# Side-chain changes in a nanobody against a CENP-V/GFA domain-containing protein

The starting design is a nanobody modelled against a CENP-V/GFA domain-containing protein, with all three CDR loops and part of its framework resting on the target.

Target sequence: MGEEYKVCCDCGSVEATMYGVPRVTGICHCSDCRELRQVPFFQVVAYEEPNLKLTKGEDNVMGFQHPTKRMKRIFCKSCGETIYSTNGMNWKIVSQLLVKKSNDNELPEIMKPRAHFFYSSRVIDVNDNLPGKD

Starting nanobody: QVQLQESGGGLVQAGGSLRLSCAASGSISSLLLMDWDRQAPGKQRELVATIYSNDNILYADSVKGRFTISRDNAKNTVYLQMNSLKPEDTAVYYCNAFKYDDGHRLIRYWGQGTQVTVSS

Here is the predicted structure of the unmutated complex.
Amino acid sequence: MGEEYKVCCDCGSVEATMYGVPRVTGICHCSDCRELRQVPFFQVVAYEEPNLKLTKGEDNVMGFQHPTKRMKRIFCKSCGETIYSTNGMNWKIVSQLLVKKSNDNELPEIMKPRAHFFYSSRVIDVNDNLPGKD
Amino acid sequence: QVQLQESGGGLVQAGGSLRLSCAASGSISSLLLMDWDRQAPGKQRELVATIYSNDNILYADSVKGRFTISRDNAKNTVYLQMNSLKPEDTAVYYCNAFKYDDGHRLIRYWGQGTQVTVSS
């Protein structure tokens, strides 16, 4: 039996539960993440689809399917906070910062960043010892 | 084109040990990570342990302290040492590898799996 981890939106009306160990954790530099989130990189915790479920407020979310990307963003209708997004590998992806905020400003050890993804698409250099920089 | 070959599965009594091996070959430069999943009959596949190319390691809580993942870079082989085995560890164990494809996609490669059966 694996552990459960929860995230919630700012207003508290939507909650998601992640089951067990994430498939990957790290820092995504792909243009899709940067464009959809309007950030220079996006810190991710990725689960395969069955291992993340909305467990509170599932009727209080909306989705935005980008018209030209395979990503869909799921967010709270009340406060607008993104709970997770999807990708073409059938994963559900949560912001590491949302995890941290939802857990007393502590990021669980299993969710700490462990690699860079798509570093060749970066818009800023990150000076750390994580793999994936090519 | 990455090929993964698992070995080391078998039948063992509870409390015993097994060592699984996963040898990687082909275009294996720039592999980002390798990991082990398992799937018991009628259950969802679960991630057991991960090793990144810089030796960062992650374990599922259910195996922490009992299983150890390691890598031999000279042989391009990842191992899963499984100690203090329990009947609940009975599953097919799959090796996975993840690599970039230059086209900005992360590609997952997996083996055929190796059966581990733990009798009580």

Nothing here is measured in a lab: the structures are predictions, and each effect is judged by computation. Numbering is sequential along each chain and follows no antibody scheme.

The nanobody's Asp35 and Asp37 form salt bridges with target Arg23, while its Leu47 and Phe98 lie against the same arginine. CDR2 covers target Ile110, Arg114, Ala115 and Pro131. CDR3 spreads over the target's aromatic Trp91, Phe117 and Phe118, and its Arg108 pairs with target Glu48.

Each step modifies the parent sequence, meaning the best design so far.

## Step 1: Phe98Tyr

With Phe98Tyr in CDR3, the nanobody is predicted to bind more tightly. The ring stays against target Trp91 and now hydrogen-bonds to target Arg23, so the added hydroxyl seems to suit a site that is part aromatic, part polar. In CDR2, Tyr52 and Asn54 also gain hydrogen bonds to the target backbone, which may contribute. Tyr98 enters the parent sequence.

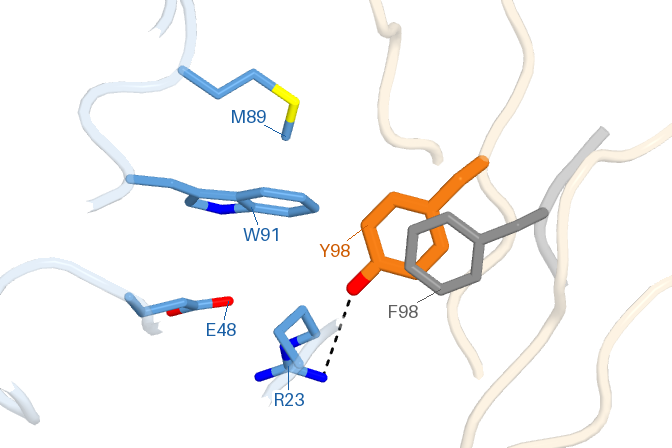
Phe98Tyr, with the old side chain in gray, the new one in orange, and target Arg23, Glu48, Met89 and Trp91 in blue. Throughout, dashed lines are the polar contacts of just the one model drawn; the text counts only contacts that most of the models share.

## Step 2: Leu32Phe

Leu32Phe, in CDR1, makes predicted binding much weaker. Leucine touches target Phe117, and phenylalanine reaches Ala115 as well, but the nanobody's Tyr52 and Asn54 lose their hydrogen bonds to the target backbone. The larger ring may gain its contact by nudging CDR2 out of place. Leu32 stays.

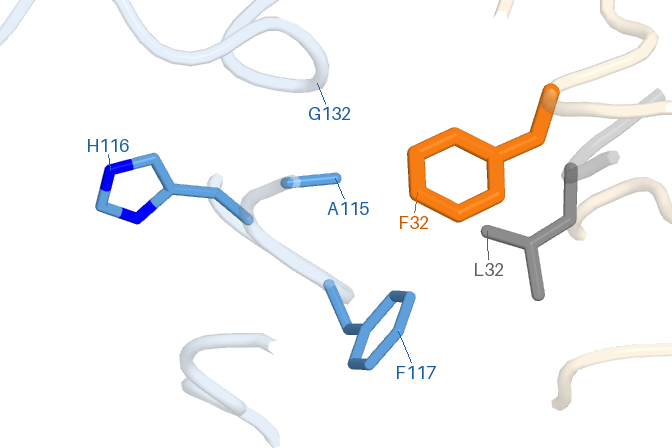
Leu32Phe beside target Ala115, His116 and Phe117.

## Step 3: Asn54Trp, His104Leu and Leu106Phe

Combining Asn54Trp in CDR2 with His104Leu and Leu106Phe in CDR3 gives a variant expected to bind far more weakly. In the parent sequence, Asn54 bonds to the backbone of target Arg114 and Pro131, His104 meets target Phe118, and Leu106 lies on target Met89 and Trp91. The variant cannot be placed reliably on the target. Added bulk could be the trouble, but no single change can be blamed, and all are dropped.

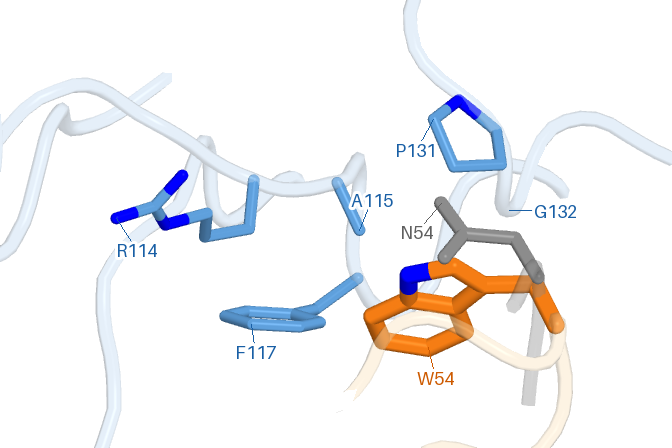
Asn54Trp, with target Arg114, Ala115, Phe117 and Pro131.

## Step 4: Leu58Asn

The CDR2 variant Leu58Asn is predicted to bind much more weakly and is set aside. Leucine sits against target Pro22 and Ile110, whereas the asparagine variant has no dependable docked position. A polar amide is probably a poor cover for this nonpolar patch.

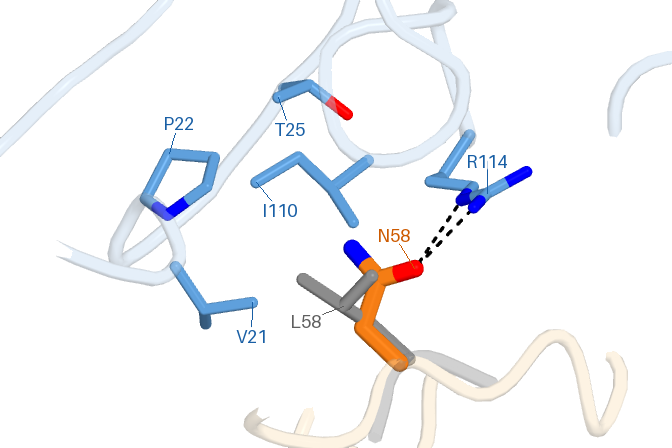
Leu58Asn, with target Val21, Pro22 and Ile110.

## Step 5: Asn54Gln

Asn54Gln leaves predicted binding about the same. One methylene longer, this CDR2 side chain gives up the backbone hydrogen bonds to target Arg114 and Pro131 and finds no lasting partner. New contacts elsewhere, including nanobody Ser53 against target Pro131, may compensate. Those hydrogen bonds therefore look dispensable, though the parent sequence keeps Asn54.

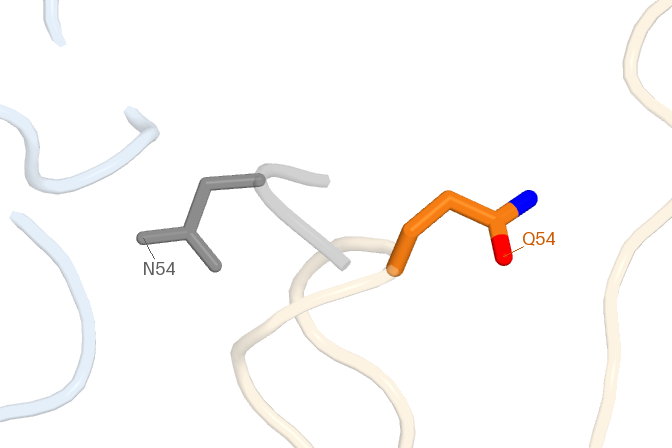
Asn54Gln, with the old binder superimposed on the new pose.

## Step 6: Tyr52Asn, Tyr100Asn and Arg108His

Tyr52Asn in CDR2, together with Tyr100Asn and Arg108His in CDR3, sharply weakens predicted binding. Tyr52 lies against target Arg114 and Ala115 and bonds to the Thr25 backbone; asparagine instead bonds to the Arg114 backbone and touches Pro131. Asn100 still reaches target Phe118, but His108 loses the arginine's salt bridge to target Glu48, and the whole nanobody shifts. The lost charge pair is a plausible cost, though the effects cannot be separated. None is kept.

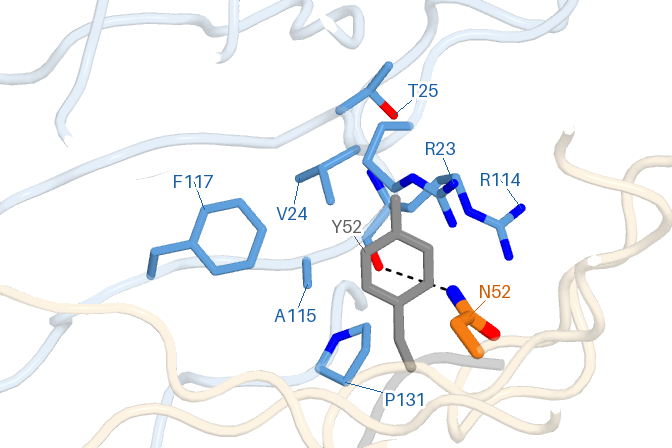
Tyr52Asn among target Thr25, Arg114, Ala115 and Pro131.

## Step 7: Tyr52Val

With Tyr52Val, the nanobody is expected to bind about as tightly as before. Valine trades the tyrosine's contacts for one with target Pro131, while the backbones of nanobody Thr50 and Asn56 pick up hydrogen bonds to target Arg114. CDR2 appears able to rearrange around a smaller residue. With nothing gained, Tyr52 remains.

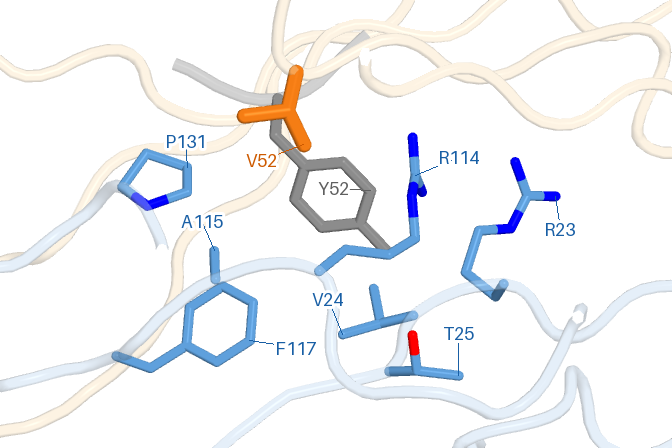
Tyr52Val, with target Thr25, Arg114, Ala115 and Pro131.

## Step 8: Asn54Tyr

The Asn54Tyr variant is predicted to bind more weakly and is not kept. Tyrosine loses the asparagine's hold on target Arg114 and Pro131 and makes no consistent contact of its own. Glutamine loses the same hold without penalty, so that alone is no explanation; perhaps the loop accommodates a bulky ring less easily.

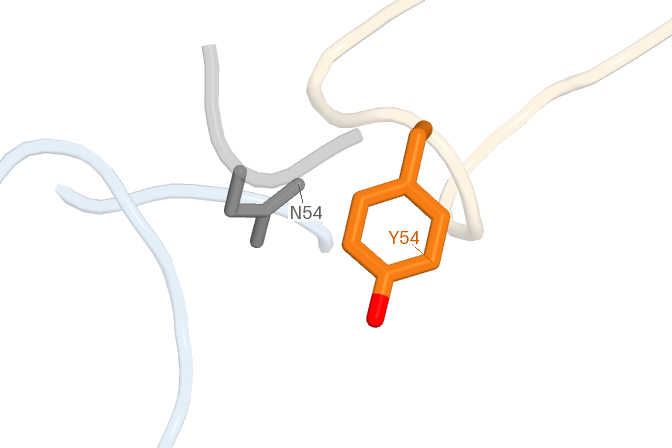
Asn54Tyr, with the old binder overlaid on the new pose.

## Step 9: Arg105Val

Predicted binding falls steeply with Arg105Val in CDR3. The arginine lies against target Arg70 despite their shared positive charge. Valine removes the repulsion but also the contact, and only grazes target Phe118, while nanobody Asn54 and Asn56 lose hydrogen bonds to the target backbone. A short, branched side chain may lack the reach needed here, or may alter the loop's shape. The change is discarded.

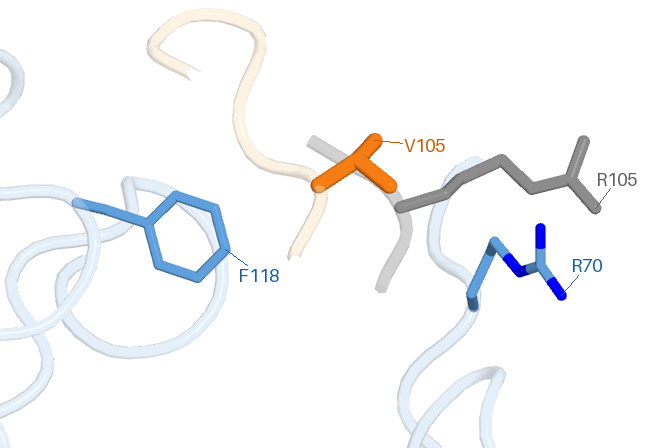
Arg105Val near target Arg70 and Phe118.

## Step 10: Leu33Lys

Leu33Lys, in CDR1, yields a nanobody predicted to bind far more weakly. Leucine only brushes target Val24, and the lysine variant has no trustworthy placement, so contacts explain little. A positive charge near target Arg23 could be unfavorable, or leucine may support the nanobody's own loops. Leu33 is retained.

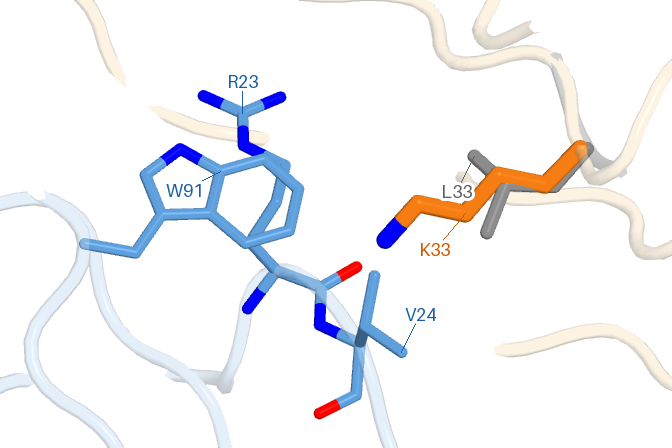
Leu33Lys, with the variant laid onto the earlier design's pose beside target Arg23, Val24 and Trp91.

## Step 11: Tyr98Asn

Tyr98Asn greatly weakens modelled binding. Asparagine keeps neither the hydrogen bond to target Arg23 nor the contact with Trp91, and CDR2 loses hydrogen bonds too. Taken with step 1, this suggests that a polar group helps at this CDR3 position when an aromatic ring fills the site and carries it far enough out. Tyr98 stays.

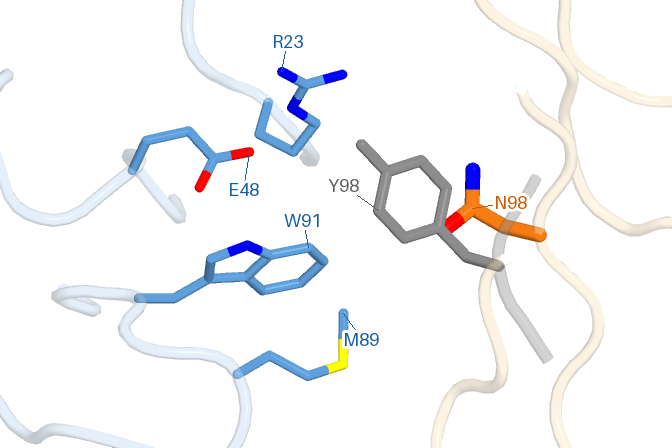
Tyr98Asn, with target Arg23, Glu48, Met89 and Trp91.

## Step 12: Gly103Tyr, Arg105Glu and Ile107Val

With Gly103Tyr, Arg105Glu and Ile107Val together in CDR3, the design is predicted to bind more tightly. Glu105 preserves the contact with target Arg70, removes the like-charge pairing and bonds to the backbone of target Gly88. Tyr103 and Val107 lightly touch target Asp32 and Met89 respectively, where their predecessors make no persistent contact, and nanobody His104 gains a hydrogen bond to target Asp32.

The glutamate offers the clearest chemical rationale, but its share is not isolated. All three changes join the parent sequence.

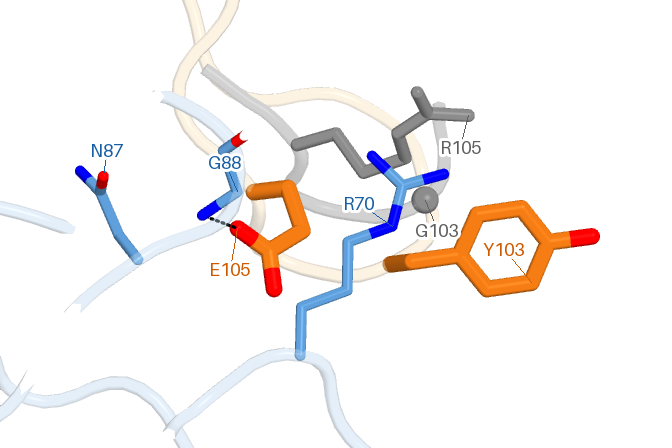
Arg105Glu and Gly103Tyr, with target Arg70, Asn87 and Gly88.

## Step 13: Leu58Asn

On the updated parent sequence, Leu58Asn is again expected to weaken binding greatly. The leucine's seat on target Pro22 and Ile110 gives way to glancing contacts with Val21, Ile110 and Arg114, and the nanobody moves on the target. The same result in two backgrounds argues that Leu58 is a hydrophobic anchor, and it stays.

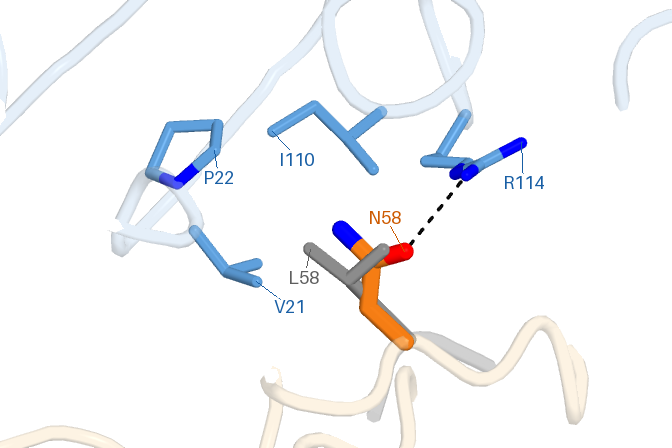
Leu58Asn beside target Val21, Pro22, Ile110 and Arg114.

## Step 14: Leu32Phe, Asn54Asp and Tyr100Phe

Leu32Phe, Asn54Asp and Tyr100Phe, one in each CDR, produce a variant predicted to bind much more weakly. Phe32 adds target Val24 to its contact with Phe117. Asp54 stays against target Pro131 but loses the backbone hydrogen bonds, plausibly because a carboxylate lacks the amide's donor. Phe100 keeps the tyrosine's contacts with target Phe117 and Phe118. Step 2 makes Leu32Phe a suspect, though it need not be the only cause. The set is dropped.

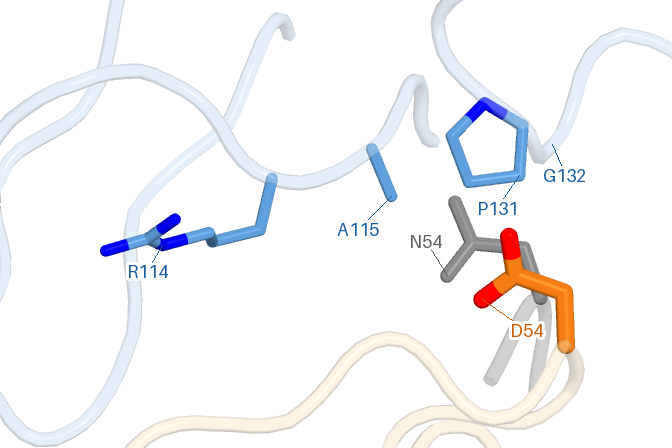
Asn54Asp, with target Arg114, Ala115, Pro131 and Gly132.

## Step 15: Tyr100Phe

Made alone, Tyr100Phe tightens predicted binding and enters the parent sequence. Either ring rests against target Phe117 and Phe118, so the contacts do not explain the gain, though shedding a hydroxyl may suit this nonpolar surface. The loss in step 14 thus probably involves one or both of the other changes.

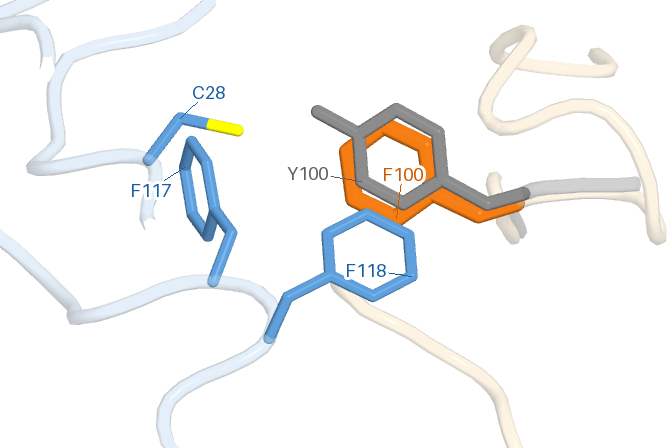
Tyr100Phe beside target Cys28, Phe117 and Phe118.

## Step 16: His104Glu

With His104Glu in CDR3, the nanobody is predicted to bind more weakly. Histidine lies against target Cys30, Asp32 and Phe118 and hydrogen-bonds to Asp32. Glutamate finds new hydrogen bonds to target Ser31 and the backbone of Ser31 and Asp32, but brings its negative charge close to that aspartate. The repulsion probably outweighs the new bonds, and His104 is kept.

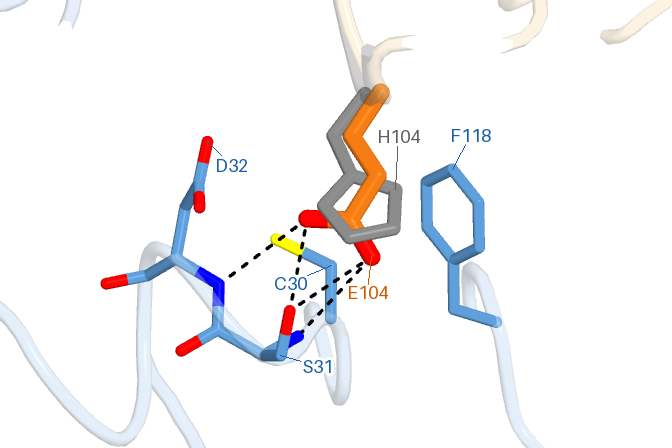
His104Glu, with target Cys30, Ser31, Asp32 and Phe118.

## The final design: Phe98Tyr, Tyr100Phe, Gly103Tyr, Arg105Glu and Ile107Val

The best design comes from step 15. It differs from the start only in CDR3 and is predicted to bind far more tightly, with a confidently modelled interface.

Final nanobody: QVQLQESGGGLVQAGGSLRLSCAASGSISSLLLMDWDRQAPGKQRELVATIYSNDNILYADSVKGRFTISRDNAKNTVYLQMNSLKPEDTAVYYCNAYKFDDYHELVRYWGQGTQVTVSS

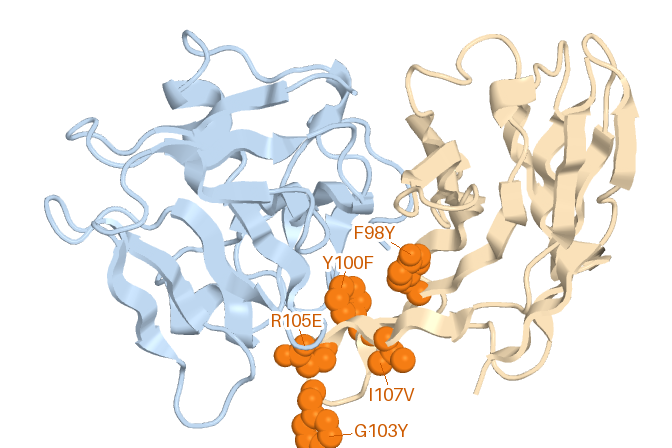
The final complex, with the target in pale blue, the nanobody in pale orange and the side chains that differ from the start as orange spheres.

## What this target wants from a binder

The predictions favor aromatic CDR3 residues against the target's aromatics: tyrosine at 98 beside target Trp91, and phenylalanine at 100 on target Phe117 and Phe118. Tyr98's hydrogen bond to target Arg23 is absent from the final model, so its ring contact is the steadier feature. They also favor leucine at 58 against target Pro22 and Ile110, histidine at 104 by target Asp32, and a side chain at 105 that reaches target Arg70, with glutamate doing best in the company of Tyr103 and Val107.

The salt bridges from nanobody Asp35 and Asp37 to target Arg23, and from Arg108 to target Glu48, appear in both the starting and final models, though none is tested alone. Binder positions 52 and 54 are more forgiving, accepting valine and glutamine respectively.

On the binder, the predictions disfavor large rings at 32 and 54, lysine at 33, asparagine at 58 or 98, glutamate at 104 and valine at 105.